The target was 7,8-dihydroneopterin aldolase from Acetobacteraceae.

Target sequence: MVAATPPGGPLMPHSGSEAGLRRVFIRRLSVAARLGIYPQEQQLAQRVFIDLELLVTEGDSAGGIGADRLDRVVDYAAAAELARQEATRGHTALAETLAERIAARLLESDPRIRQVEVTVEKPDILADAAGVGVTVTRCAM

Starting minibinder sequence: MTEEEYRERLSFPIGRILVQTAAYFAGDRELEAAAERAVRRRDTRELARLAVELLRYEFPEDPELNEHLREFIRAQGLD

In silico complex, binder last:
Amino acid sequence: MVAATPPGGPLMPHSGSEAGLRRVFIRRLSVAARLGIYPQEQQLAQRVFIDLELLVTEGDSAGGIGADRLDRVVDYAAAAELARQEATRGHTALAETLAERIAARLLESDPRIRQVEVTVEKPDILADAAGVGVTVTRCAM
Amino acid sequence: MTEEEYRERLSFPIGRILVQTAAYFAGDRELEAAAERAVRRRDTRELARLAVELLRYEFPEDPELNEHLREFIRAQGLD
Repeated sequence: MVAATPPGGPLMPHSGSEAGLRRVFIRRLSVAARLGIYPQEQQLAQRVFIDLELLVTEGDSAGGIGADRLDRVVDYAAAAELARQEATRGHTALAETLAERIAARLLESDPRIRQVEVTVEKPDILADAAGVGVTVTRCAM
Repeated sequence: MTEEEYRERLSFPIGRILVQTAAYFAGDRELEAAAERAVRRRDTRELARLAVELLRYEFPEDPELNEHLREFIRAQGLD
């Protein structure tokens, strides 16, 4: 018996798999943020989870093994810090707005970033749900 | 609605996000689990008891969190 090619996840044409692009990600960046319209959300910071997915140009190393140097790639620690700064700058009413601001700042920060997907999640605000939130996708102009 | 009833209605929502947030950033798995149980039971008094324990972490990078923990503890009569 020959194992068939598994019916794995096909290439998604709008995320992370296009030729010449690399996916850089941060999973569950945790911040204390004043986010939302409810009174307790305006008064208090709550834990907020942020996921980032960046599509980044590979540059001249496409198809090969690039130099082992940090300046060749987008620094995910810097991306995480930008998101944290935006989330903690002050009260934001809408999760959409926070996600949009983070995406805009990331796209402005490095021209190698061609697309950003930002998920903002509030795990503690809706009863009987593990969390609620939004995902925003933005492309470089 | 009386002021007492209004205050009582806000205590659990406040305690829910405040105590779970503080427990999460304290990194204390036992306190996180205790907070989750108190939330499931809607046990605002237990959330206040946990807030007393969490205040000992003295969240130095978030002085507002410390202030809110103290306010919540006081509102529940545990200070």

All structures and changes in binding were predicted by computation, and none was confirmed by measurement.

## Mutant 1: I14L and Q20G

Together, I14L and Q20G in binder helix 1 were predicted to strengthen binding greatly. L14 kept isoleucine's contact with target L44 and also reached Q40 and Q43. G20 gave up glutamine's hydrogen bond to target D124, while binder R16 gained contact with D124 and a hydrogen bond to the target backbone at L126. Glycine may have let the helix settle closer, although the two effects were not separated. This mutant became the reference, the design on which further substitutions were made and judged.

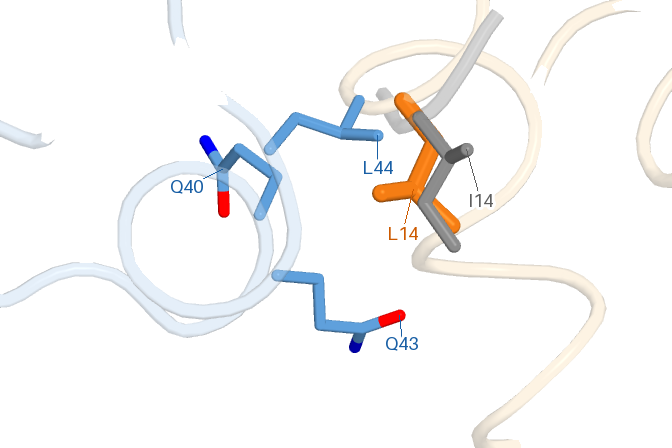
I14L is shown with the old side chain in gray, the new one in orange, and target Q40, Q43 and L44 in blue. Dashes in these pictures mark polar contacts in a single prediction; some don't hold up in repeat predictions, and the text doesn't count them.

## Mutant 2: R16T and Y24H

R16T and Y24H in helix 1 left predicted binding essentially unchanged. Like tyrosine, H24 hydrogen-bonded to target S30 and lay against S30, R47 and F49. T16 lost arginine's hydrogen bonds to the target backbone, perhaps offset by new contacts that included a salt bridge from binder E32 to target R47. The reference was retained.

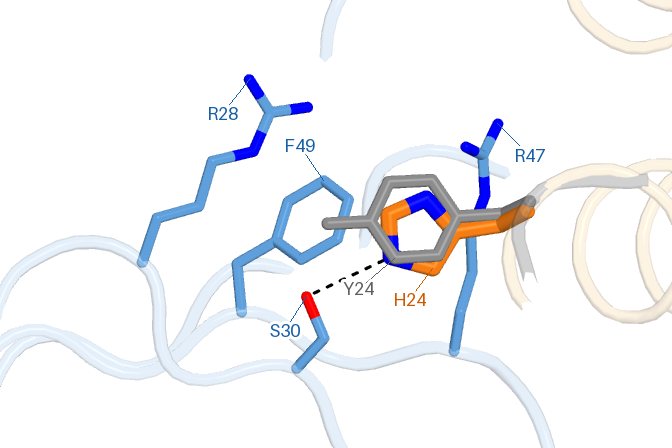
Y24H is shown with target R28, S30, R47 and F49.

## Mutant 3: F59Y

The binder loop substitution F59Y was predicted to be advantageous. Neither ring made a lasting contact with the target, and binder I17 lost its contact with target E41, so the contacts did not explain the gain. F59Y was carried forward in the new reference.

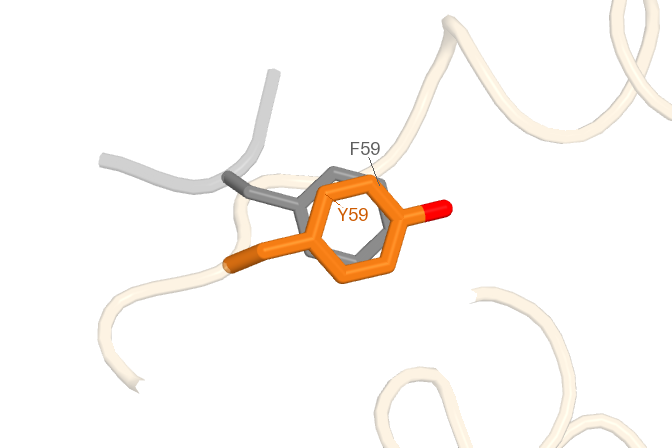
F59Y is shown with no target residue near enough to draw.

## Mutant 4: T21H and Y24L

The helix 1 pair T21H and Y24L ranked far worse. In the reference, T21 hydrogen-bonded to the backbone of target R47, and Y24 to target S30. The mutant could not be placed reliably on the target and was dropped. Histidine's bulk, the loss of the polar aromatic ring, or both may have been responsible.

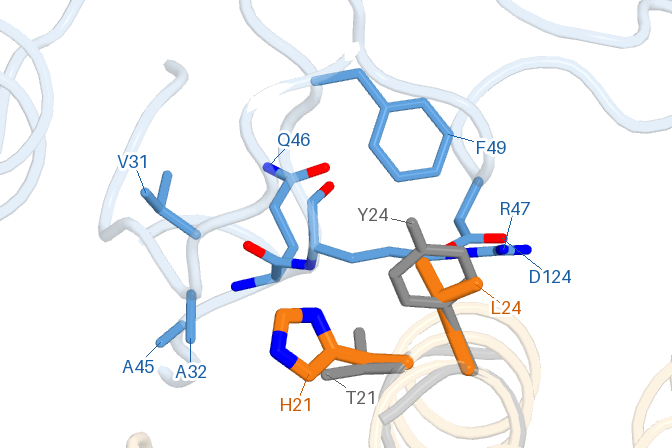
T21H and Y24L are overlaid on the reference pose near target V31, A32, Q46, R47 and F49.

## Mutant 5: G20K and E64N

Predicted binding was reduced by G20K in helix 1 combined with E64N in helix 4. K20 formed a salt bridge with target D124, but lost glycine's backbone hydrogen bond to target R47 and brought a positive charge near that arginine. N64 lost glutamate's salt bridge to target R34. Either change could have outweighed the new ion pair, and neither was kept.

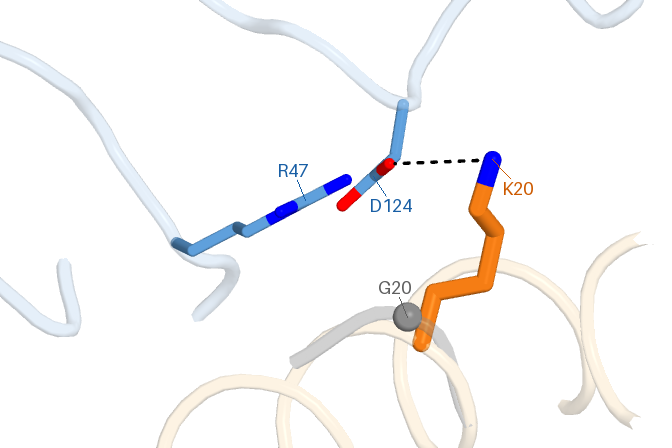
G20K is shown with target R47 and D124.

## Mutant 6: F25A

F25A in helix 1 was predicted to be severely damaging. The phenyl ring had covered target S30, V31, A32 and R47, and without it no dependable binding pose emerged. A methyl group was probably too small to cover this strand surface, so F25 stayed.

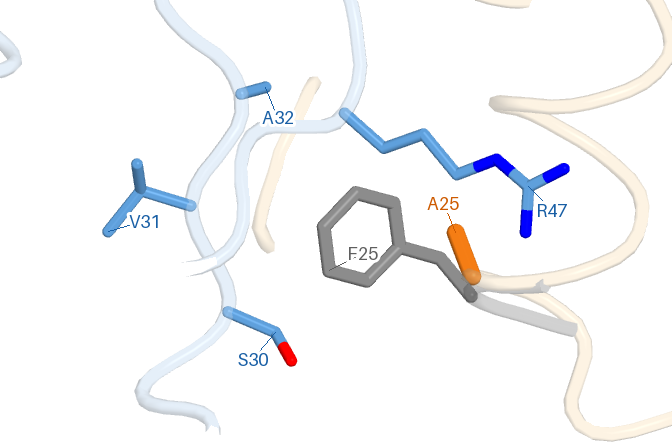
F25A is overlaid on the reference pose with target S30, V31, A32 and R47.

## Mutant 7: R16V and Y24M

With R16V and Y24M in helix 1, the design ranked far worse and was set aside. V16 lost arginine's hydrogen bonds to the target backbone. M24 still touched target S30, R47 and F49 but made no hydrogen bond to S30. Because mutant 2 had tolerated losing R16, the likelier cause was the missing hydrogen-bonding ring at position 24, though this was not isolated.

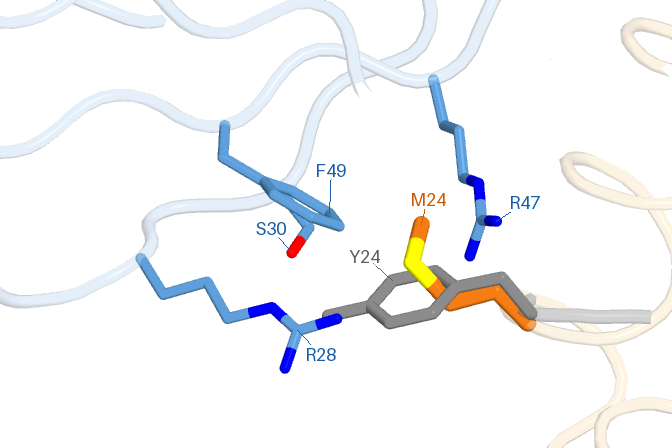
Y24M is shown with target R28, S30, R47 and F49.

## Mutant 8: Y6M

Y6M, early in helix 1, was predicted to be tolerated. Tyrosine had rested against target P39, whereas methionine found no persistent partner, suggesting that this peripheral contact contributed little. The reference kept Y6.

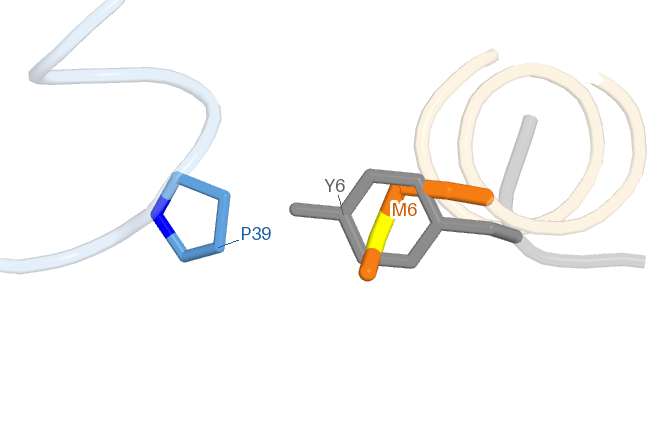
Y6M is shown with target P39.

## Mutant 9: T21N

T21N in helix 1 was predicted to weaken binding and was not adopted. Threonine had nestled against target R47 and hydrogen-bonded to its backbone, while asparagine only grazed R47 and nearby residues. Both side chains are polar, so the site apparently depended on threonine's compact shape and the placement of its hydroxyl.

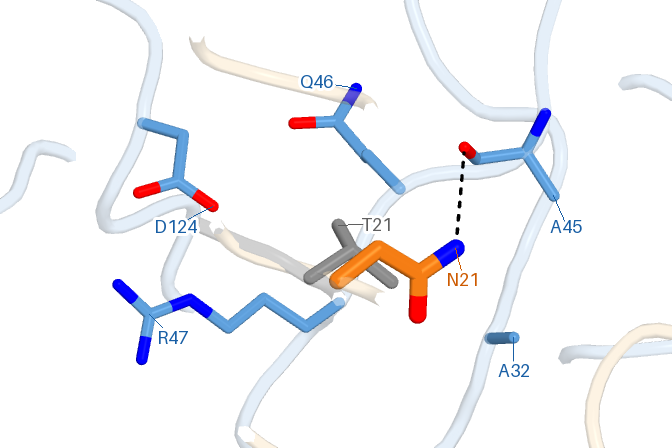
T21N is shown with target A32, A45, Q46, R47 and D124.

## Mutant 10: E61I

E61I, in a binder loop, ranked worse. Isoleucine made fuller contact with target A32, which glutamate had only brushed, so the contacts offered no clear reason for the decline. E61 was retained.

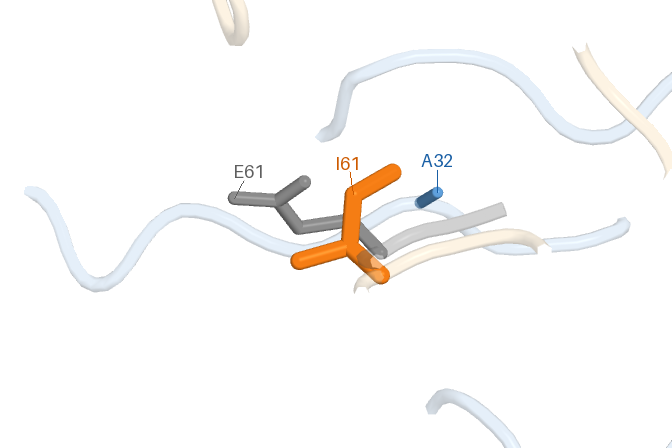
E61I is shown with target A32.

## Mutant 11: I17V

After I17V in helix 1, predicted binding was about the same. Valine, one carbon smaller, lost contact with target Q40 but still met L44 and Q46, which seemed to suffice. The reference did not change.

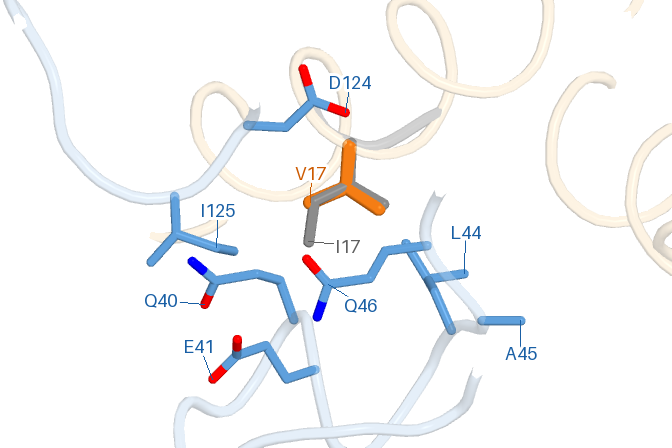
I17V is shown with target residues including Q40, L44 and Q46.

## Mutant 12: V39M

V39M in helix 2 ranked about level with the reference and was not carried forward. Valine's contact with target A127 gave way to a glancing one with D124. Binder R16 also shifted its hydrogen bonding along the target backbone, from P123 and L126 to I125, suggesting that this loop accepted several arrangements.

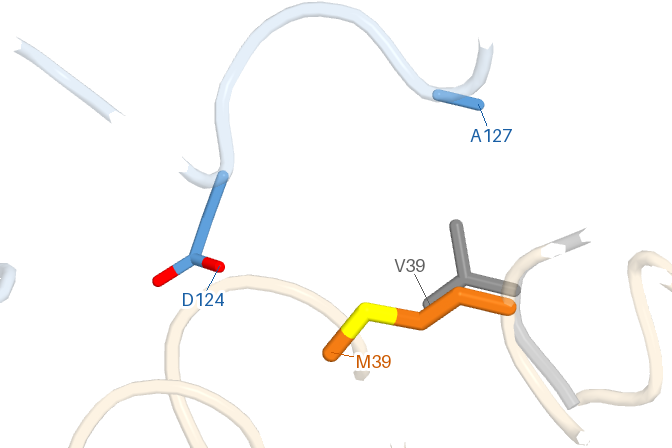
V39M is shown with target D124 and A127.

## Mutant 13: G20I

G20I in helix 1 was predicted to impair binding sharply. Isoleucine lay against target R47, but the backbone hydrogen bond to that residue disappeared, as did the bonds from binder R16 to target P123 and L126. A bulky side chain probably held the helix away from the target, consistent with the earlier results for glutamine and lysine. G20 was kept.

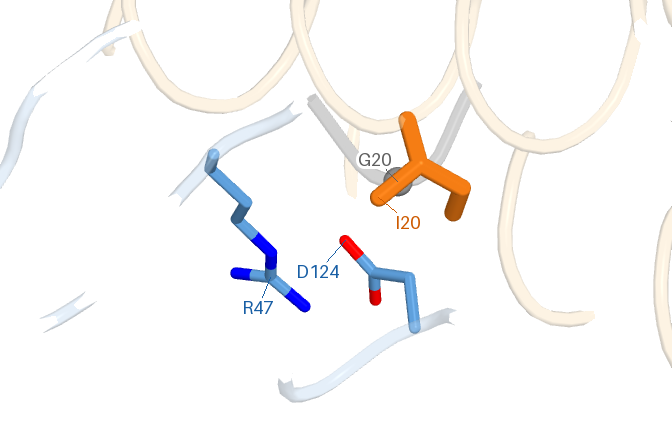
G20I is shown with target R47 and D124.

## Mutant 14: F25D

Predicted binding was greatly reduced by F25D in helix 1. The ring that had spanned target S30 to A32 and R47 was gone, and the mutant's position on the target became uncertain. Aspartate can pair with arginine, but charge apparently could not replace a broad nonpolar surface. The substitution was discarded.

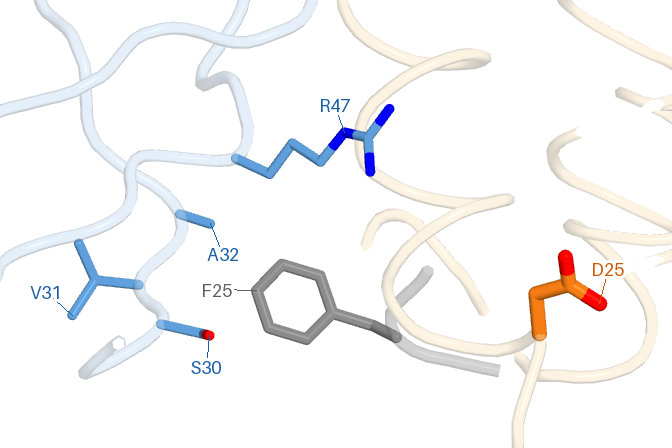
F25D is overlaid on the reference pose with target S30, V31, A32 and R47.

## Mutant 15: P13A and L14I

P13A and L14I in helix 1 were jointly predicted to improve binding. A13 preserved proline's contact with target Q40. I14, a return to the starting residue, kept target L44 but lost Q40, which binder L10 now touched, and binder F12 gained target A127. Alanine suits a helix better than proline and may have steadied this segment, but neither substitution was tested alone. Both entered the reference.

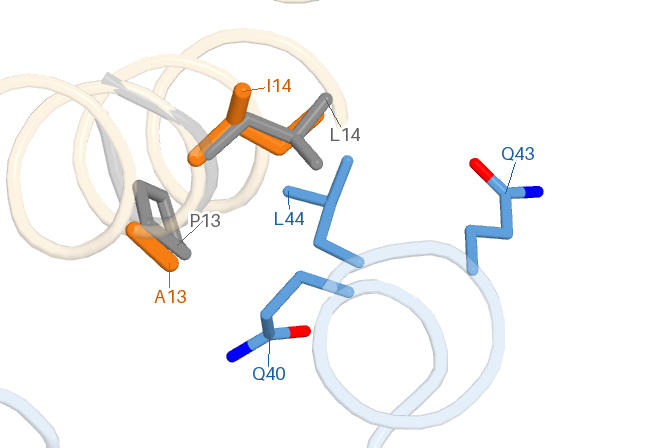
P13A and L14I are shown with target Q40, Q43 and L44.

## Mutant 16: Y24E and F25Y

The adjacent helix 1 substitutions Y24E and F25Y ranked far worse. The original rings had covered target S30 to A32, R47 and F49, whereas the mutant had no trustworthy pose. Glutamate removed an aromatic surface, and the added hydroxyl at position 25 may have fitted poorly, but their shares of the loss were unknown. Neither was retained.

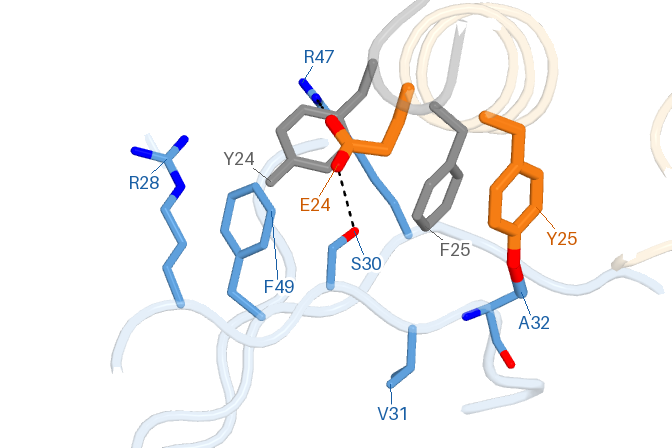
Y24E and F25Y are overlaid on the reference pose with target R28, S30, V31, A32, R47 and F49.

## Mutant 17: L10R and F25L

Combining L10R and F25L in helix 1 was predicted to be highly damaging. R10 lost leucine's contact with target Q40, and L25 only skimmed target A32. Binder A13 and I14 also came away from target Q40 and L44, respectively. The result fitted a need for phenylalanine at position 25, although R10 may have contributed. The reference stood.

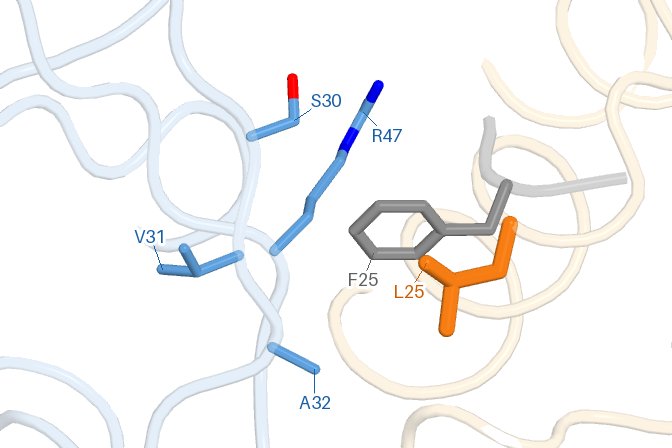
F25L is shown with target S30, V31, A32 and R47.

## The resulting design

Mutant 15 was the best overall and ranked far better than the start, from which it differed by P13A, Q20G and F59Y. Its interface was predicted with confidence.

Final sequence: MTEEEYRERLSFAIGRILVGTAAYFAGDRELEAAAERAVRRRDTRELARLAVELLRYEYPEDPELNEHLREFIRAQGLD

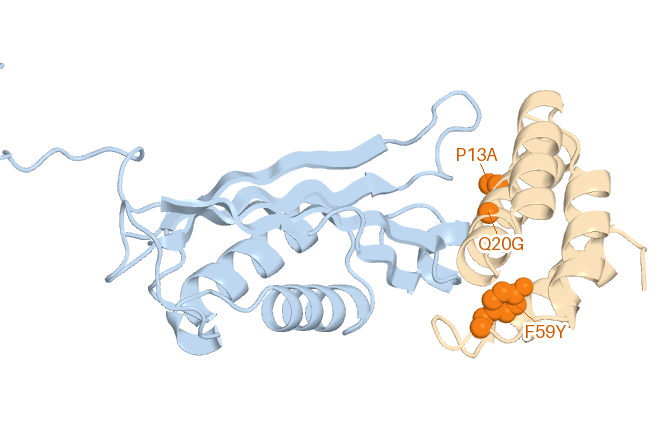
The final complex is shown with the target in pale blue, the binder in pale orange, and side chains differing from the start as orange spheres.

## What the predictions favored

Binder helix 1 carried most of the modelled interface. Against the target's strands, the predictions favored glycine at position 20 for close approach, threonine at 21 to bond with the backbone of target R47, a hydrogen-bonding aromatic ring at 24 for target S30, and phenylalanine at 25 to cover S30 to A32.

Aliphatic side chains at binder positions 14 and 17 suited target L44, and the best design had alanine at 13 beside target Q40. Binder positions 6, 16 and 39 appeared more permissive. Tyrosine at 59 was favored and isoleucine at 61 disfavored, both for unclear reasons. Above all, the predictions argued against adding bulk at 20, replacing threonine at 21 with a larger polar residue, or removing the ring at 24 or 25.